Student: The target is the Arm DNA-binding domain-containing protein from Rhodobacterales.

Target sequence: MPVLSDAKVRALKPKEKPYKQADFDGLFLLVNPGGSKLWRCKYRWMGKEKLLSFGKYPDLSLKQARAQRDDARKLLAEPQFPSRPPWLC

Starting binder: SSIKKAKSILRKMIKYIDEYERVQEEADQNEGNKKKQKKYKKEKKKILKKLMKLAKKFKKIAKKDPNVPKELKQMLHYLMRQIILLMRIQ

Structure prediction before any mutation:
Amino acid sequence: MPVLSDAKVRALKPKEKPYKQADFDGLFLLVNPGGSKLWRCKYRWMGKEKLLSFGKYPDLSLKQARAQRDDARKLLAEPQFPSRPPWLC
Amino acid sequence: SSIKKAKSILRKMIKYIDEYERVQEEADQNEGNKKKQKKYKKEKKKILKKLMKLAKKFKKIAKKDPNVPKELKQMLHYLMRQIILLMRIQ
């Protein structure tokens, strides 16, 4: 299966627009035109898709980003509120 | 009433969680700007302080009034898990 590797992450180059390079289970690397590479992770929160920001490559390695993704998934594994309750206006 | 107050606290907490994530998005978009990063770090700390204060207020109300519905207490627990996650990823 196609997943990121340390070599792939290191080789990614900026483009005119920000672009995403997916790993798996919601983790991706955001490559900004200025050259920054930011670890992001998708999650669901009361029916909305939201993004976590884990930090910047290489300060946070691929292995460390995957560990943070796994921790986030464990903490949020069984959402109590899959949709917004009506008493929230 | 206690239930109205408890609901209001949860709505405020959700607003502050959304604001925390908005500040983080701005921080990501402004990598390299030391002045803005210092400002965003300060804003995030203030938001976390407000969230913890609101959680304490909710807990006081729920402790005093057994009629606070279980669903509201479950929502507090859910929001606290989100806050813990946000604090861990700084």

The structures and binding effects here are all model predictions, so experiments might show something different.

What does Glu21→Arg do in the binder?

Tutor: It is predicted to bind worse. Glu21, in helix 1, forms a hydrogen bond with the target's Tyr43 and a salt bridge with its Lys50. Arginine keeps the hydrogen bond but puts positive charge beside that lysine, and binder Asp18 loses its own bridge to Lys50. Repulsion is the likely cause.

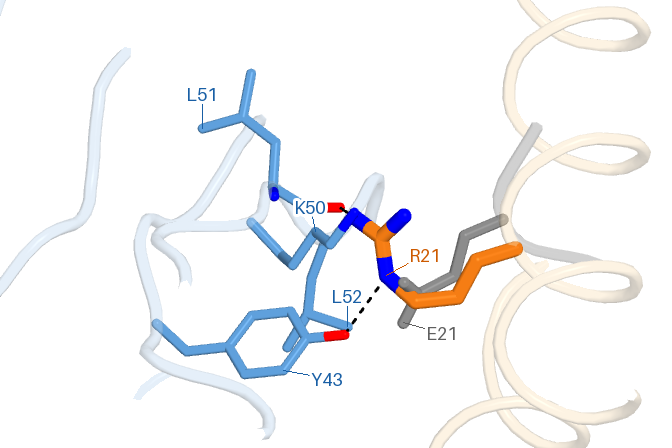
Glu21→Arg near target Tyr43 and Lys50, with the old side chain gray, the new one orange and target residues blue. In every panel, a dashed line is a polar contact in that particular model; the description keeps to bonds found in a majority of the models.

Student: And Lys7→Arg?

Tutor: Predicted binding is essentially unchanged. Both long, basic side chains lie against the target's Trp87, so the starting design remains our template, the best so far.

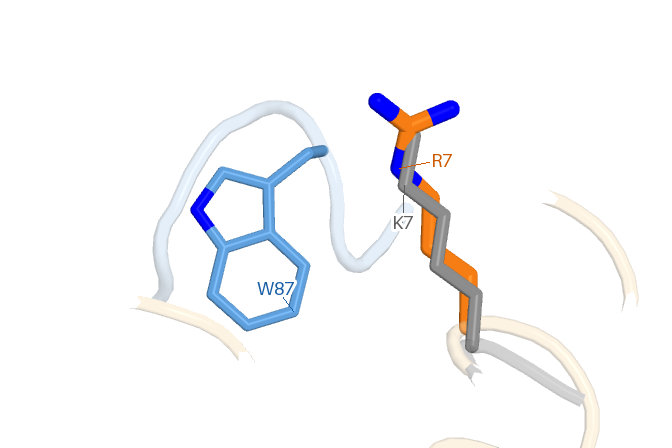
Lys7→Arg beside target Trp87.

Student: What about Leu85→Glu, in helix 3?

Tutor: That is computed to be strongly unfavorable, and no reliable complex emerges. Leu85 nestles among the target's Leu52, Ala72, Leu75 and Leu76. Burying a charge in that hydrophobic patch would probably cost hydration with nothing to compensate.

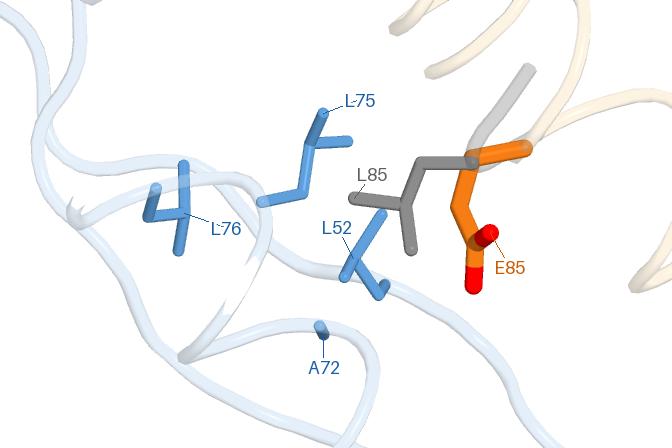
Leu85→Glu among target Leu52, Ala72, Leu75 and Leu76.

Student: How does Tyr78→Glu fare?

Tutor: It is predicted to improve binding and becomes the template. The tyrosine touches target Trp45, Pro79 and Phe81. Glutamate gives up Trp45 but hydrogen-bonds to the backbone of target Gln80, while binder Arg81 gains a bond to the target's Ala77 backbone. Polar anchoring of this loop may be worth more than the ring.

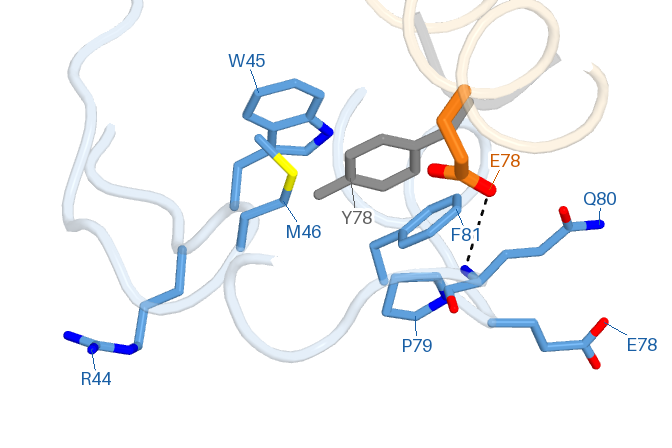
Tyr78→Glu near target Trp45, Pro79, Gln80 and Phe81.

Student: What comes of Arg11→Leu/Gln74→Met?

Tutor: The predicted effect is neutral, so neither is kept. Leu11 still touches target Leu88 but loses arginine's contact with Cys89 and its hydrogen bond to the Trp87 backbone. Met74 meets target Gln80 and Phe81, as glutamine does.

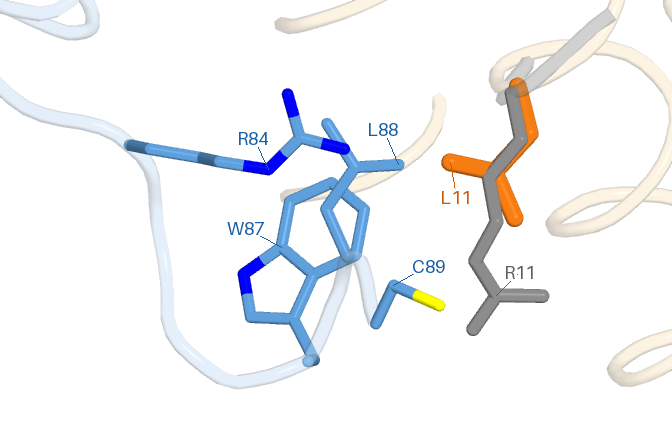
Arg11→Leu near target Trp87, Leu88 and Cys89.

Student: And Glu31→Gln, in the binder's loop?

Tutor: It ties with the template by the score. Glutamine stays against target Lys56 and also reaches Leu38. Elsewhere, contacts come and go, including a loss of the bond to the target's Gln80 backbone, and the changes may cancel.

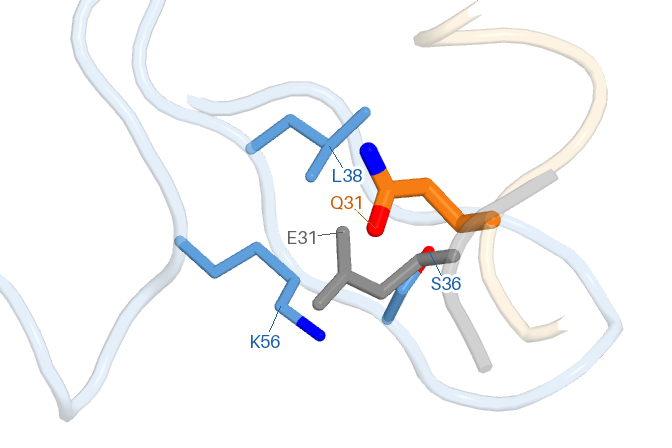
Glu31→Gln near target Leu38 and Lys56.

Student: What does Arg11→Tyr do?

Tutor: Binding is predicted to stay about level. Tyrosine keeps the contacts with target Leu88 and Cys89 without bonding to the Trp87 backbone. Together with the leucine variant, this suggests that bond is dispensable.

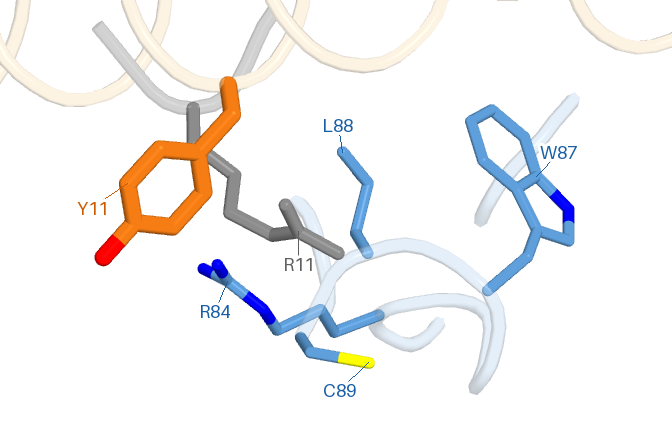
Arg11→Tyr near target Trp87, Leu88 and Cys89.

Student: How about Glu25→Asp/Asp28→Trp/Leu79→His?

Tutor: This variant is predicted to bind far worse, with no dependable placement on the target. In the template, Asp28 pairs with target Arg40 and hydrogen-bonds to Ser53, Leu79 rests on target Trp45, and Glu25 only grazes the surface. Losing the salt bridge or putting a polar ring against Trp45 could each hurt, but the effects cannot be separated.

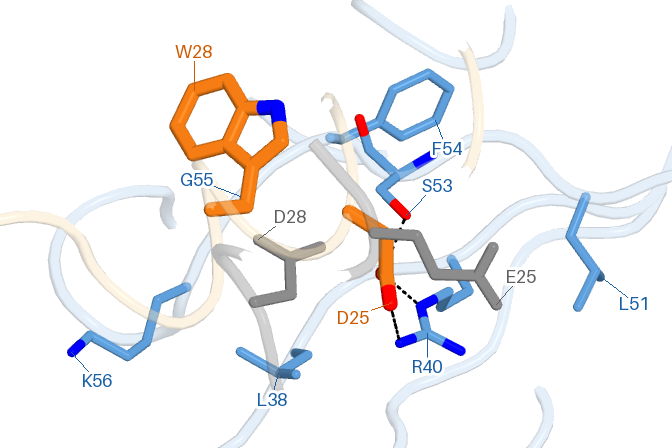
Asp28→Trp and Glu25→Asp near target Leu38, Arg40 and Ser53.

Student: What happens with Glu78→Lys?

Tutor: The predicted effect is negative, so glutamate stays. Lysine retains target Phe81 but loses Pro79 and the backbone bond to Gln80. Its amine cannot accept a hydrogen bond as a carboxylate can, which may explain the difference.

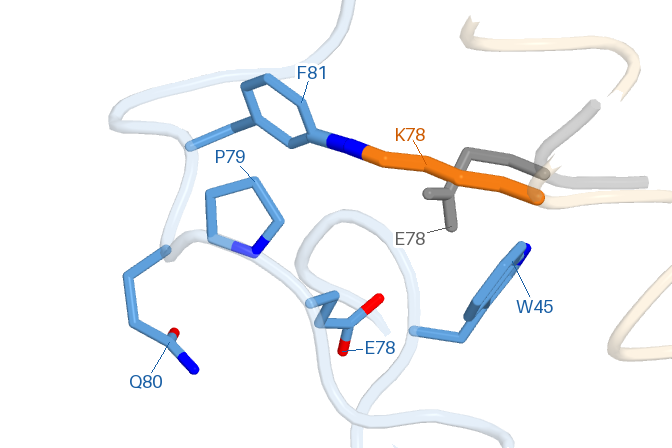
Glu78→Lys near target Pro79, Gln80 and Phe81.

Student: And His77→Ser?

Tutor: It is computed to make little difference. Either residue merely brushes target Gln80, so there seems little to gain or lose.

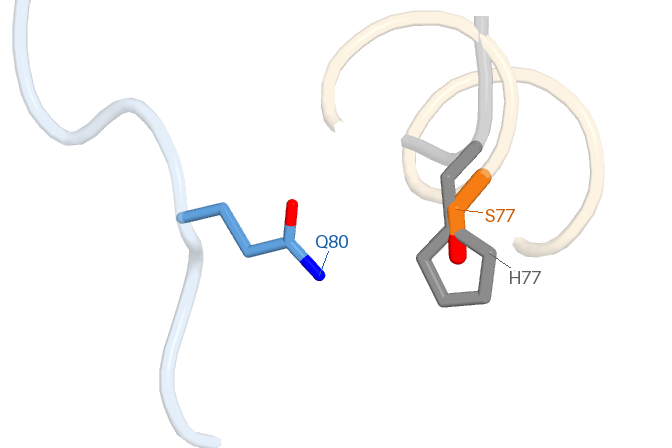
His77→Ser beside target Gln80.

Student: What about Ile14→Phe, in helix 1?

Tutor: It is superior by the score and joins the template. Isoleucine contacts only target Leu88 in the preceding template, whereas phenylalanine also reaches Trp45, Met46 and Arg84. The larger ring presumably fills this mostly nonpolar space better, even though binder Glu21 loses its bond to target Tyr43.

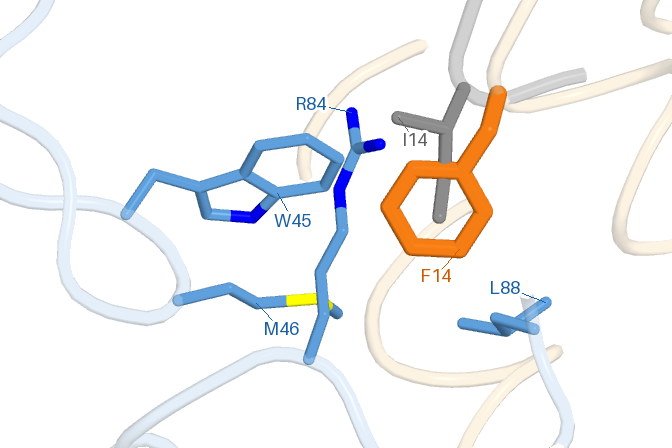
Ile14→Phe among target Trp45, Met46, Arg84 and Leu88.

Student: How does Glu78→Tyr/Arg88→Gln/Ile89→Arg turn out?

Tutor: It is computed to be highly unfavorable, leaving no trustworthy bound structure. It removes the glutamate that bonds to the target's Gln80 backbone and puts a charge where Ile89 meets target Leu52 and Phe54. Arg88 hardly reaches the target, making the other substitutions likelier causes.

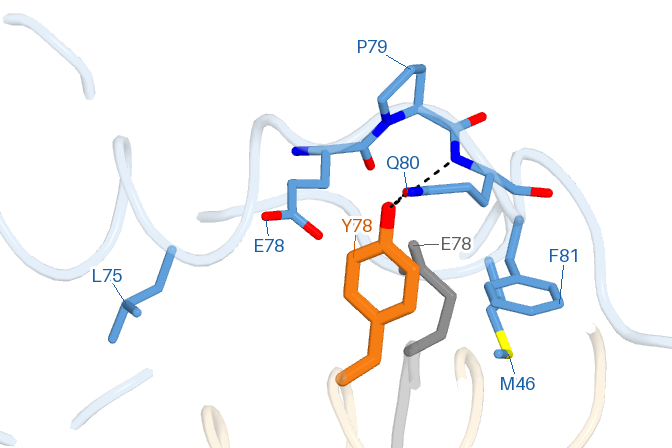
Glu78→Tyr near target Pro79, Gln80 and Phe81.

Student: And Ile17→Val/Leu85→Ile/Ile89→Arg?

Tutor: Predicted binding is much worse. Val17, like the isoleucine, only skims target Trp45. Ile85 loses target Ala72, and Arg89 abandons Leu52 and Phe54 for the backbone of Ser53. Binder Glu25 also loses a salt bridge to target Arg40. Both variants carrying Arg89 fare badly, which casts suspicion on it, though it never appears alone.

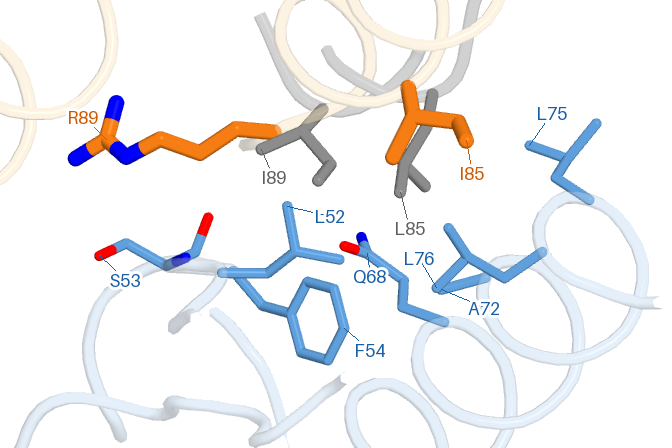
Leu85→Ile and Ile89→Arg near target Leu52, Ser53, Phe54 and Ala72.

Student: What does Glu31→Ala/Arg81→Lys/Leu86→Phe do?

Tutor: The predicted effect is positive, and all three enter the template. Ala31 keeps target Leu38 and trades a salt bridge with Lys56 for a hydrogen bond through its own backbone. Lys81 still touches target Leu75 but loses arginine's bonds to the target backbone, and Phe86, like leucine, scarcely meets target Leu52. These contacts do not explain the gain.

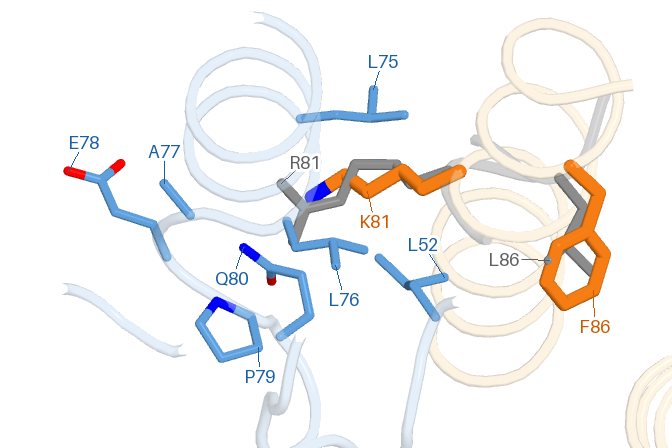
Arg81→Lys and Leu86→Phe near target Leu52, Leu75 and Ala77.

Student: How about Leu72→Val/Glu78→Asp?

Tutor: Predicted binding holds steady, and the template stands. Valine preserves leucine's contact with target Trp87. Aspartate keeps the bond to the target's Gln80 backbone and adds another at Phe81, so either acid seems to suit this loop.

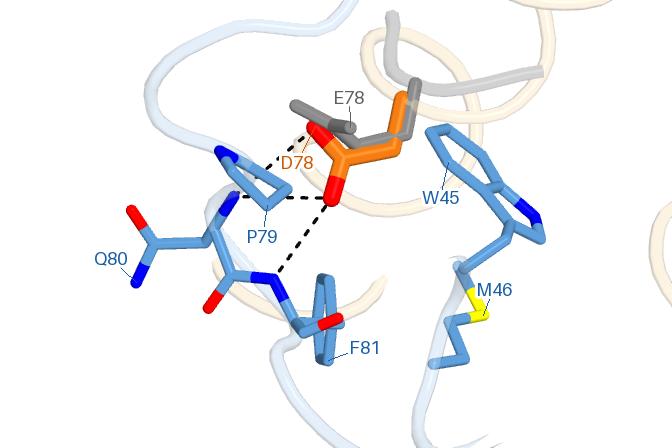
Glu78→Asp near target Trp45, Gln80 and Phe81.

Student: And Leu10→Asp/Glu78→Asp/Leu85→Lys?

Tutor: That is predicted to impair binding severely, with no credible binding arrangement. Asp78 is tolerated in the previous variant, which points toward the other substitutions. Charges replace Leu10 against target Trp87 and Leu85 in the hydrophobic patch, where glutamate also fares badly.

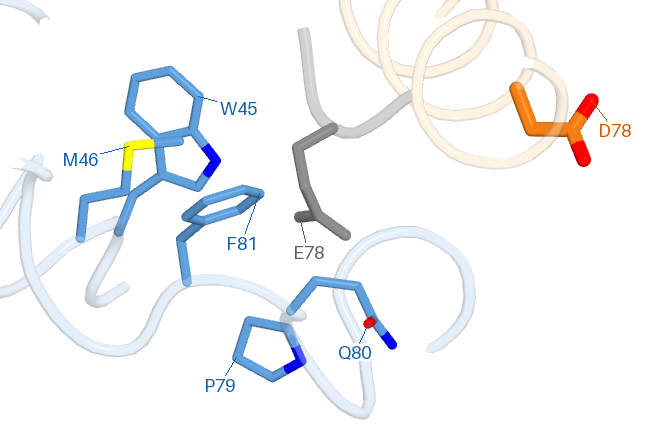
Glu78→Asp near target Gln80 and Phe81, with the variant overlaid on the template's pose.

Student: What comes of Glu21→Met/Gly32→Asp?

Tutor: The pair is predicted to bind better and is kept. Methionine gives up the salt bridge to target Lys50 but lies against that residue and Trp45. Where the loop's Gly32 has no lasting contact, aspartate touches target Gly34 and hydrogen-bonds to both the side chain and backbone of Ser36. Either substitution could account for the gain.

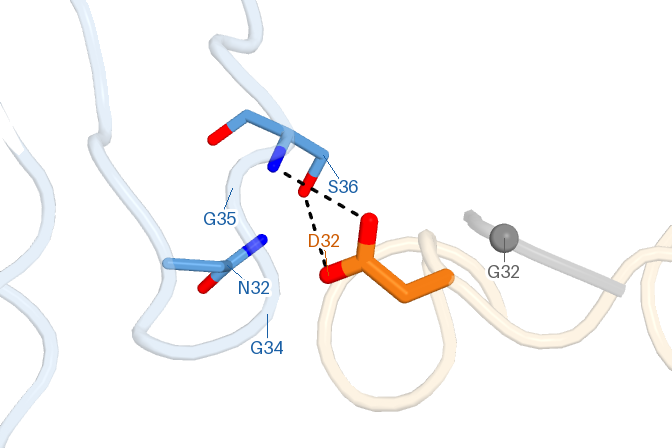
Gly32→Asp near target Gly34 and Ser36.

Student: Which design is best overall?

Tutor: This last variant, which is predicted to bind far better than the start, with a confidently modelled interface. It carries Ile14→Phe/Glu21→Met/Glu31→Ala/Gly32→Asp/Tyr78→Glu/Arg81→Lys/Leu86→Phe.

Final sequence: SSIKKAKSILRKMFKYIDEYMRVQEEADQNADNKKKQKKYKKEKKKILKKLMKLAKKFKKIAKKDPNVPKELKQMLHELMKQIILFMRIQ

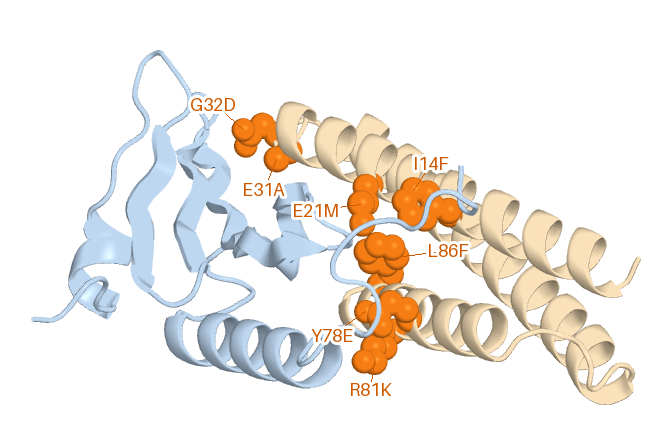
The final complex, with the target pale blue, the binder pale orange and side chains that differ from the start as orange spheres.

Student: So what does this target want from a binder?

Tutor: The predictions favor hydrophobic side chains at the main contacts. Binder Leu85 covers the target's leucine-rich patch, with Ile89 nearby on Phe54. An aromatic ring at binder position 14 spans target Trp45, Met46 and Leu88, while Leu10, Leu72, Met75 and Leu79 gather around the target's Trp45 and Trp87.

They also favor well-placed acids, most clearly at binder position 78, facing the target's Gln80 backbone. Asp28 beside target Arg40 and Asp32 beside target Ser36 fit the pattern, though neither is varied alone. Binder positions 7, 11 and 77 tolerate the substitutions tried.

The things to avoid are charge at binder position 85, probably also at 10 and 89, and positive side chains at 21, next to the target's Lys50, or at 78, along the target's loop.